Biochemist: Which surface of the target does this minibinder cover?

Structural biologist: The target is a restriction endonuclease type II-like domain-containing protein from Desulfosporosinus youngiae. The binder's second and third helices cover one target helix and its neighbouring loops. Everything said here about structure and binding comes from computational prediction, not measurement.

Biochemist: The target sequence is: MVIFMNKIEEVFFNAYNIIEKTGETDISYNLESQVVVGIYKVDFVYGCCAIEIDGHEYHKTKEQREVDYKRERYLLRHGYTPIRFTGTEVFLDAKKCVLEMLELGESINIRDHTYWLACKEHGINTVWWSPMVDRSD

The starting binder, our initial parent sequence, is: MSKEQREKAYKIAEELEKLFKSREFSIFEGKNIVFETVEKYFPDASLEDQHKIVFIFMKAFFEGQREYREEQERRGR

A model of the two together, with the target as the first chain:
Amino acid sequence: MVIFMNKIEEVFFNAYNIIEKTGETDISYNLESQVVVGIYKVDFVYGCCAIEIDGHEYHKTKEQREVDYKRERYLLRHGYTPIRFTGTEVFLDAKKCVLEMLELGESINIRDHTYWLACKEHGINTVWWSPMVDRSD
Amino acid sequence: MSKEQREKAYKIAEELEKLFKSREFSIFEGKNIVFETVEKYFPDASLEDQHKIVFIFMKAFFEGQREYREEQERRGR
């Protein structure tokens, strides 16, 4: 299983490198692999996107689902946007997966900036975006 | 985006990257600093141009944070 996950992650990463080299689309950030976020290791990070490639294609146990959902909320709480691809999707068309990741990375920043501007215009406190909210000084 | 705007943005991005090399910042902290900086220096730019500047500044954020982590790793921290 570990070797399989490394292989499919390599397929995804190689597709990214090809797109970067050819300049087919704009790339804003580096794609980082094996990134540690707190107690979790994320397959890839692209800007604020946390990319996970899910190697299983059948039913998860209740325990596995609970772990996955807690991990997702942890990533969200730390400012990451979880984006998951199946190993099958990556195997069949890794380029399409990478292009979708690139698009999502751009649209998230646009959405967040636009939302921030609207809050400022209407005098709405944007501290909700700040990690200081969790500290509750 | 005009040449003048682009040159100004890259100068400010250099300063931002220095800040983002200095310590760990959360993604929320980074975004707040970036968005405040765009508002401070480019308030009259079109929304489309402001978004381009946000990408330049967010790149400085992630690159500075990557450099910070690499420096901590070199020092065994």

What does the first step, I27S, do?

Structural biologist: Binder Ile27 packs against target Cys48, Gly79 and Tyr80. The mutation is expected to reduce affinity sharply. Serine only grazes the last two, probably being too small and polar to cover this patch, and a new hydrogen bond from binder Asn32 to target Trp116 does not compensate.

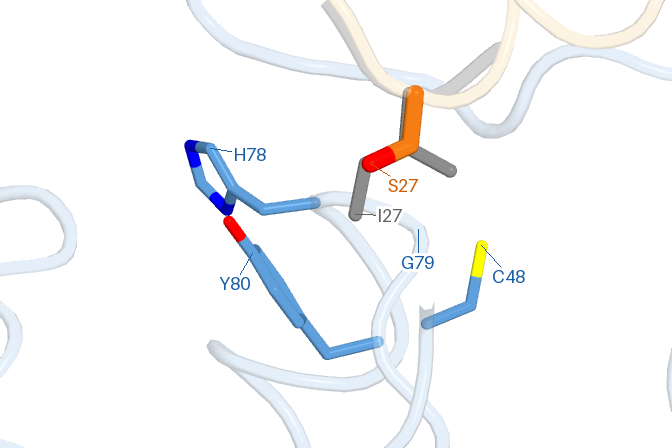
I27S near target Cys48, Gly79 and Tyr80, with the old side chain gray, the new one orange and target residues blue. In every panel, a dashed line is a polar contact in that particular model; only those that persist from model to model count as bonds in the text.

Biochemist: What about N32Y?

Structural biologist: Binder Asn32 brushes target Trp116 and Thr126. Predicted affinity falls. Tyrosine finds no stable partner, so its ring seems to add bulk without useful packing.

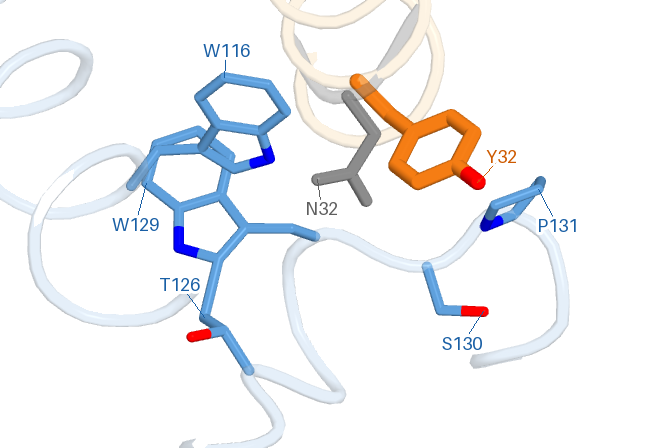
N32Y near target Trp116, Thr126 and Trp129.

Biochemist: And N32Q/K59G?

Structural biologist: Besides Asn32, this replaces binder Lys59, which lightly touches target Ser28 and Tyr29. The pair is expected to enhance affinity and becomes the parent sequence. Gln32 hydrogen-bonds to Trp116, while Gly59 grazes Tyr29. Glutamine's longer reach may help, but neither mutation is tested alone.

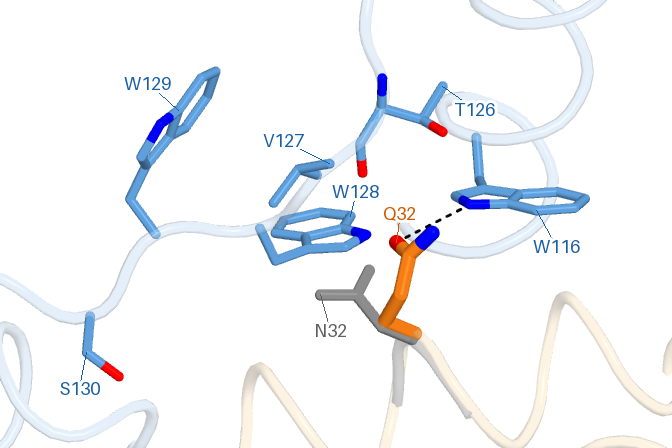
N32Q near target Trp116, Thr126 and Trp129.

Biochemist: How does F35H/G59M fare?

Structural biologist: Binder Phe35 rests on target Asp112, His113 and Trp116, and Gly59 just reaches Tyr29. A large loss of affinity is predicted, with no reliable binding mode. Histidine may be too polar or methionine too bulky; their effects cannot be separated.

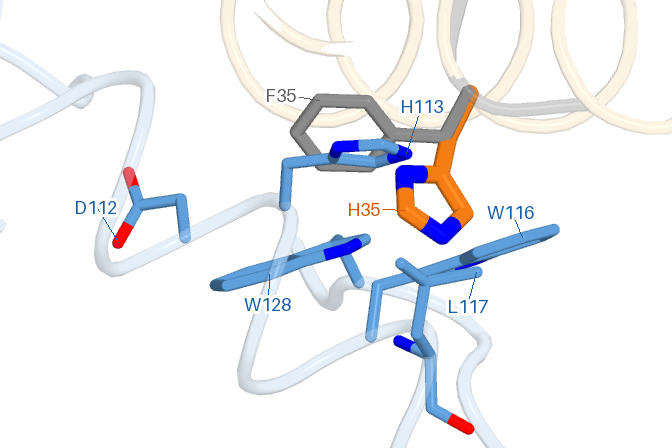
F35H overlaid on the parent's pose, near target Asp112, His113 and Trp116.

Biochemist: What happens with G59A/R69V?

Structural biologist: Binder Gly59 skims target Tyr29, and Arg69 forms a salt bridge with target Glu32. Expected affinity drops steeply, and the binder's placement becomes uncertain. Losing the charge pair or adding a methyl group at 59 could be responsible.

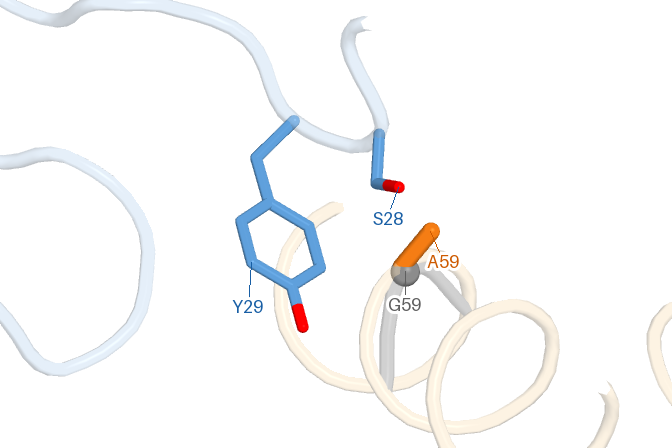
G59A overlaid on the parent's pose, near target Ser28 and Tyr29.

Biochemist: And the charge reversal E63K?

Structural biologist: Binder Glu63 has only a glancing contact with target Asn30. Predicted affinity is essentially unchanged, so the parent sequence stays. Lysine makes no lasting contact, suggesting a peripheral position.

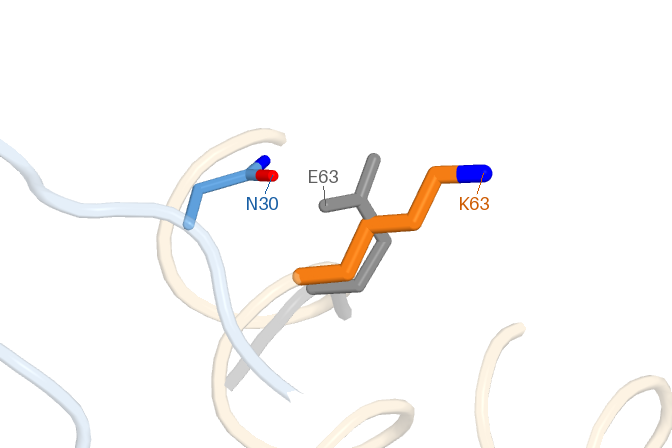
E63K near target Asn30.

Biochemist: What does K31Y do?

Structural biologist: Binder Lys31 forms a salt bridge with target Asp112. The mutation is expected to reduce affinity greatly, and no dependable pose emerges. Tyrosine cannot supply the positive charge, and its ring may also fit poorly.

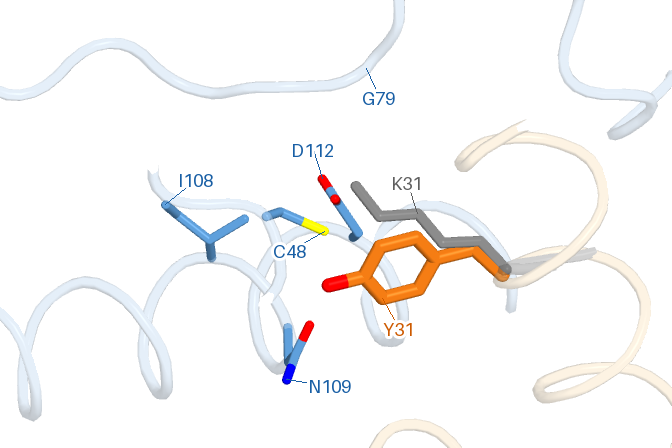
K31Y overlaid on the parent's pose, near target Asn109 and Asp112.

Biochemist: What about V54G?

Structural biologist: Binder Val54 leans on target His113. Computed affinity holds about level, and valine is kept. Glycine only brushes Asn109 and His113, but binder Lys31, Val38 and Glu39 gain packing on target Asp112, His113 and Lys120 respectively, perhaps offsetting the loss.

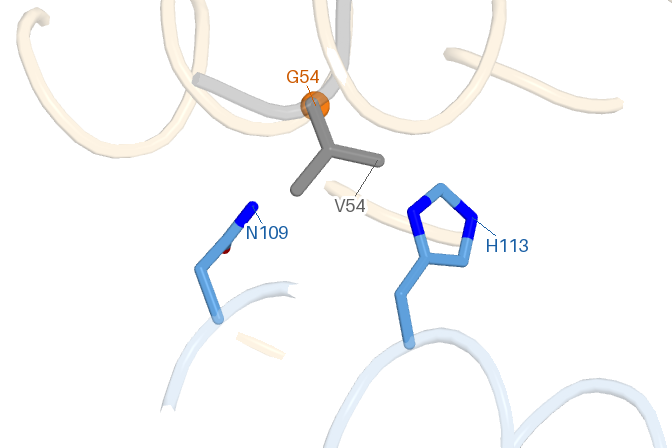
V54G near target Asn109 and His113.

Biochemist: How about Q50L/H51S?

Structural biologist: Binder Gln50 grazes target His113 and Leu117, while His51 packs on Ile110 and His113 and hydrogen-bonds to Thr114. Much weaker binding is predicted, without a trustworthy pose. Shrinking the well-connected histidine is the likelier cause, though leucine may contribute.

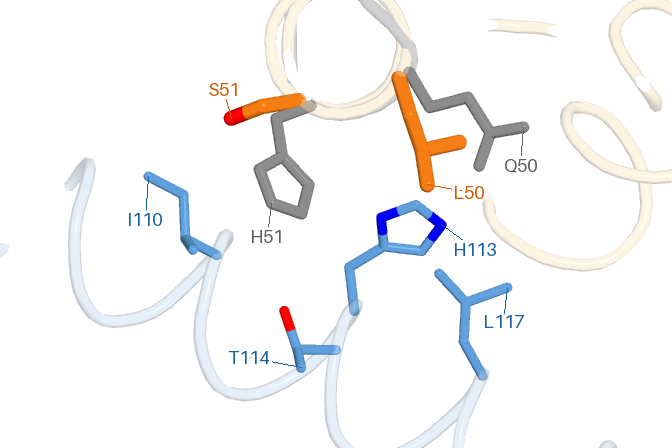
Q50L/H51S overlaid on the parent's pose, near target Ile110, His113, Thr114 and Leu117.

Biochemist: What is the effect of F55A?

Structural biologist: Binder Phe55 lies against target Tyr29, Glu106 and Asn109. Alanine is expected to reduce affinity severely. The complex has no well-defined arrangement, so there are no new contacts to explain why.

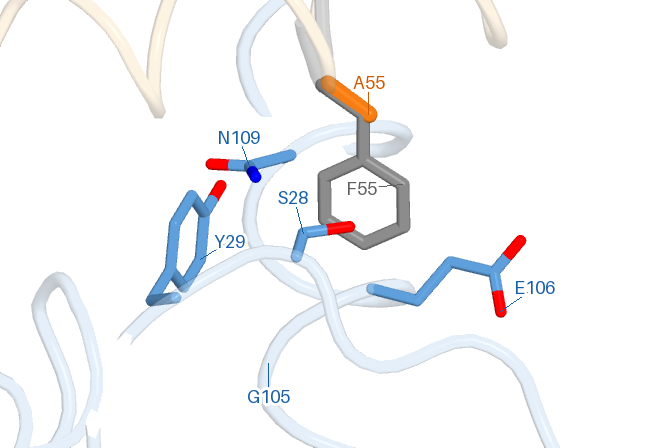
F55A overlaid on the parent's pose, near target Tyr29, Glu106 and Asn109.

Biochemist: And F55G?

Structural biologist: The same ring leaves Tyr29, Glu106 and Asn109. This mutation is expected to enhance affinity, and it joins the parent sequence. Gly55 only skims target Ser28 and Tyr29. The ring is evidently dispensable in the prediction, but the contacts do not explain why glycine and alanine differ so much.

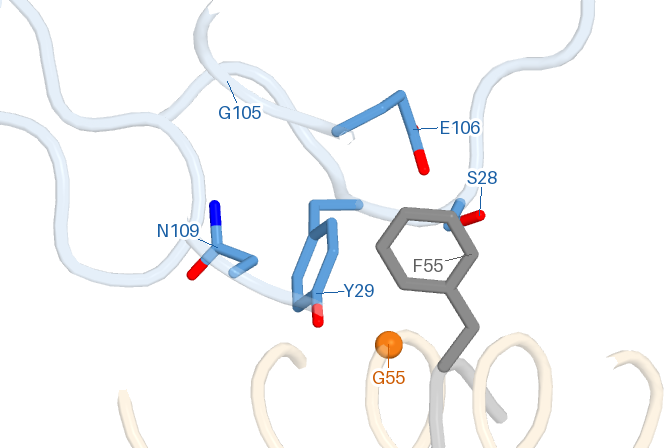
F55G near target Ser28, Tyr29, Glu106 and Asn109.

Biochemist: What does F28N give?

Structural biologist: Binder Phe28 packs on target His78, Gly79 and Trp129. Predicted affinity plunges, and the binder has no clear position. A small polar amide probably cannot replace a broad nonpolar face among these rings.

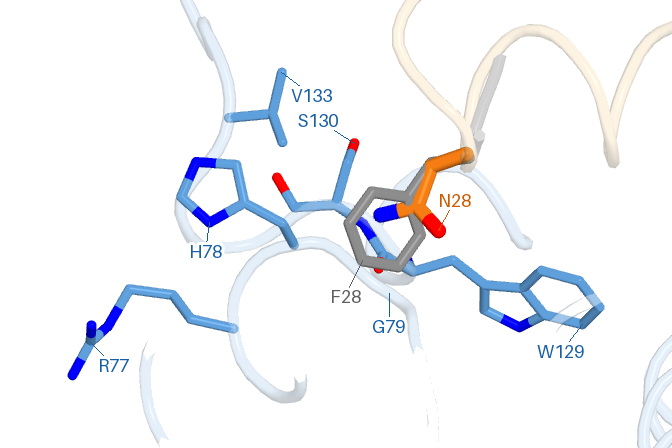
F28N overlaid on the parent's pose, near target His78, Gly79 and Trp129.

Biochemist: And F28E/F35Y?

Structural biologist: Phe28 has those same partners, and binder Phe35 now contacts target Asp112, His113, Trp116 and Trp129. The pair is expected to reduce affinity heavily, leaving no credible pose. A charge at 28 could suffice, given the asparagine result, so tyrosine's own effect is unknown.

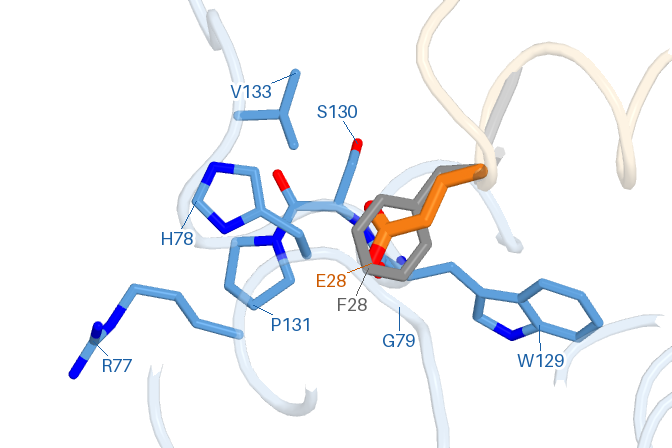
F28E overlaid on the parent's pose, near target His78, Gly79 and Trp129.

Biochemist: What about F35V alone?

Structural biologist: Again Phe35 starts among Asp112, His113 and the two tryptophans. Expected affinity is far lower, and the docking is unresolved. Valine is nonpolar but may be too short, and its branching near the backbone suits helices poorly.

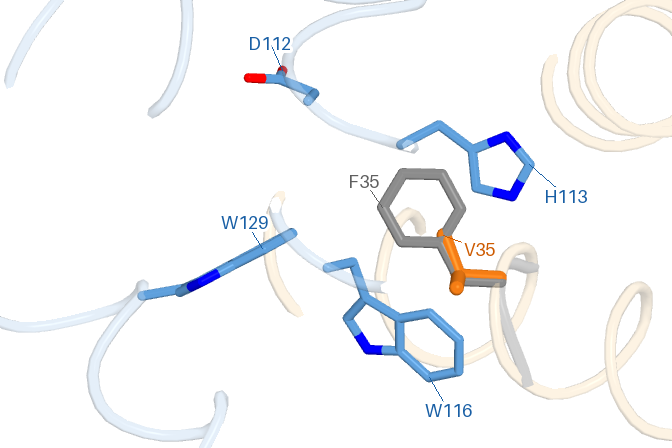
F35V overlaid on the parent's pose, near target Asp112, His113, Trp116 and Trp129.

Biochemist: How does R69H compare?

Structural biologist: In the current parent sequence, binder Arg69 packs on target Val36. No appreciable change in affinity is predicted, and arginine remains. Histidine keeps that contact, so a full positive charge seems unnecessary in this setting.

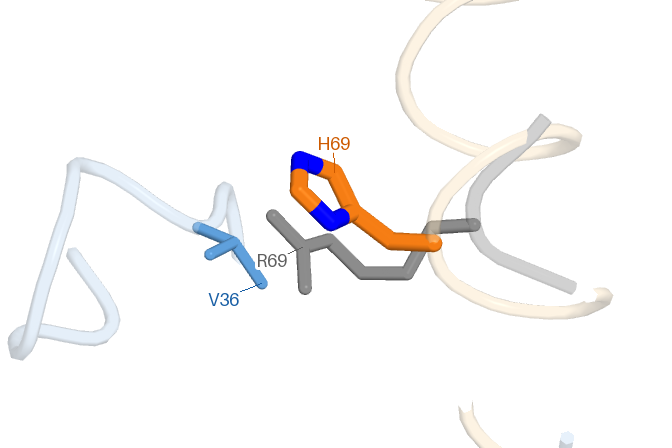
R69H near target Val36.

Biochemist: And S26V/F35L?

Structural biologist: Binder Ser26, in a loop, has no consistent partner, while Phe35 touches Asp112, His113, Trp116 and Trp129. Predicted affinity is about the same, and the pair is not adopted. Val26 grazes target Val133, and Leu35 retains His113 and Trp116. Binder Leu47 also gains packing on target Ile110, and His51 a hydrogen bond to Tyr29. Leucine may reach where valine cannot, although S26V could be masking a cost.

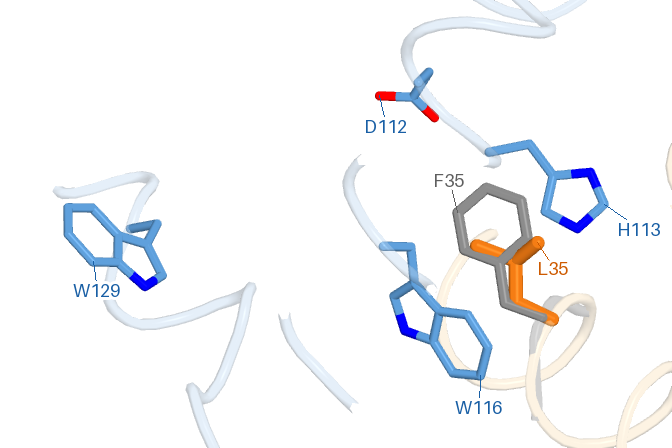
F35L near target Asp112, His113, Trp116 and Trp129.

Biochemist: Which design comes out best overall?

Structural biologist: The one carrying N32Q/F55G/K59G, which has a confidently modelled interface and is expected to bind far more strongly than the start.

Its sequence is: MSKEQREKAYKIAEELEKLFKSREFSIFEGKQIVFETVEKYFPDASLEDQHKIVGIFMGAFFEGQREYREEQERRGR

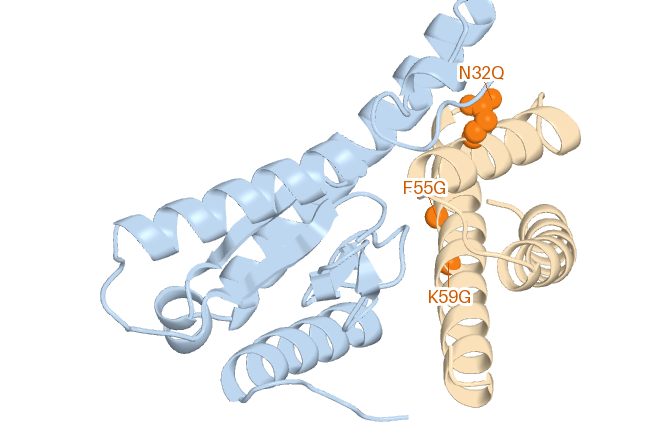
The final complex, with the target pale blue, the binder pale orange and side chains that differ from the start as orange spheres.

Biochemist: So what does this target want from a binder?

Structural biologist: On the binder's second helix, the predictions favor large nonpolar side chains: Ile27 against target Cys48, Gly79 and Tyr80, Phe28 against His78 and Trp129, and Phe35, or possibly leucine, against His113 and Trp116. They also favor a positive charge at 31 facing Asp112 and, tentatively, glutamine at 32 hydrogen-bonding to Trp116.

On the third helix, they favor keeping His51, which ends up against target Tyr29, Asn109 and Ile110, and glycine at 55 and perhaps 59. Binder Met58 packs on Tyr29, Phe62 on a patch including Val35, Val45 and Tyr80, and Arg66 pairs with target Glu32, though none is tested by mutation. Positions 54, 63 and 69 tolerate the individual replacements tried.

The predictions argue against small polar residues at 27 or 28, tyrosine at 31 or 32, valine at 35 and alanine at 55.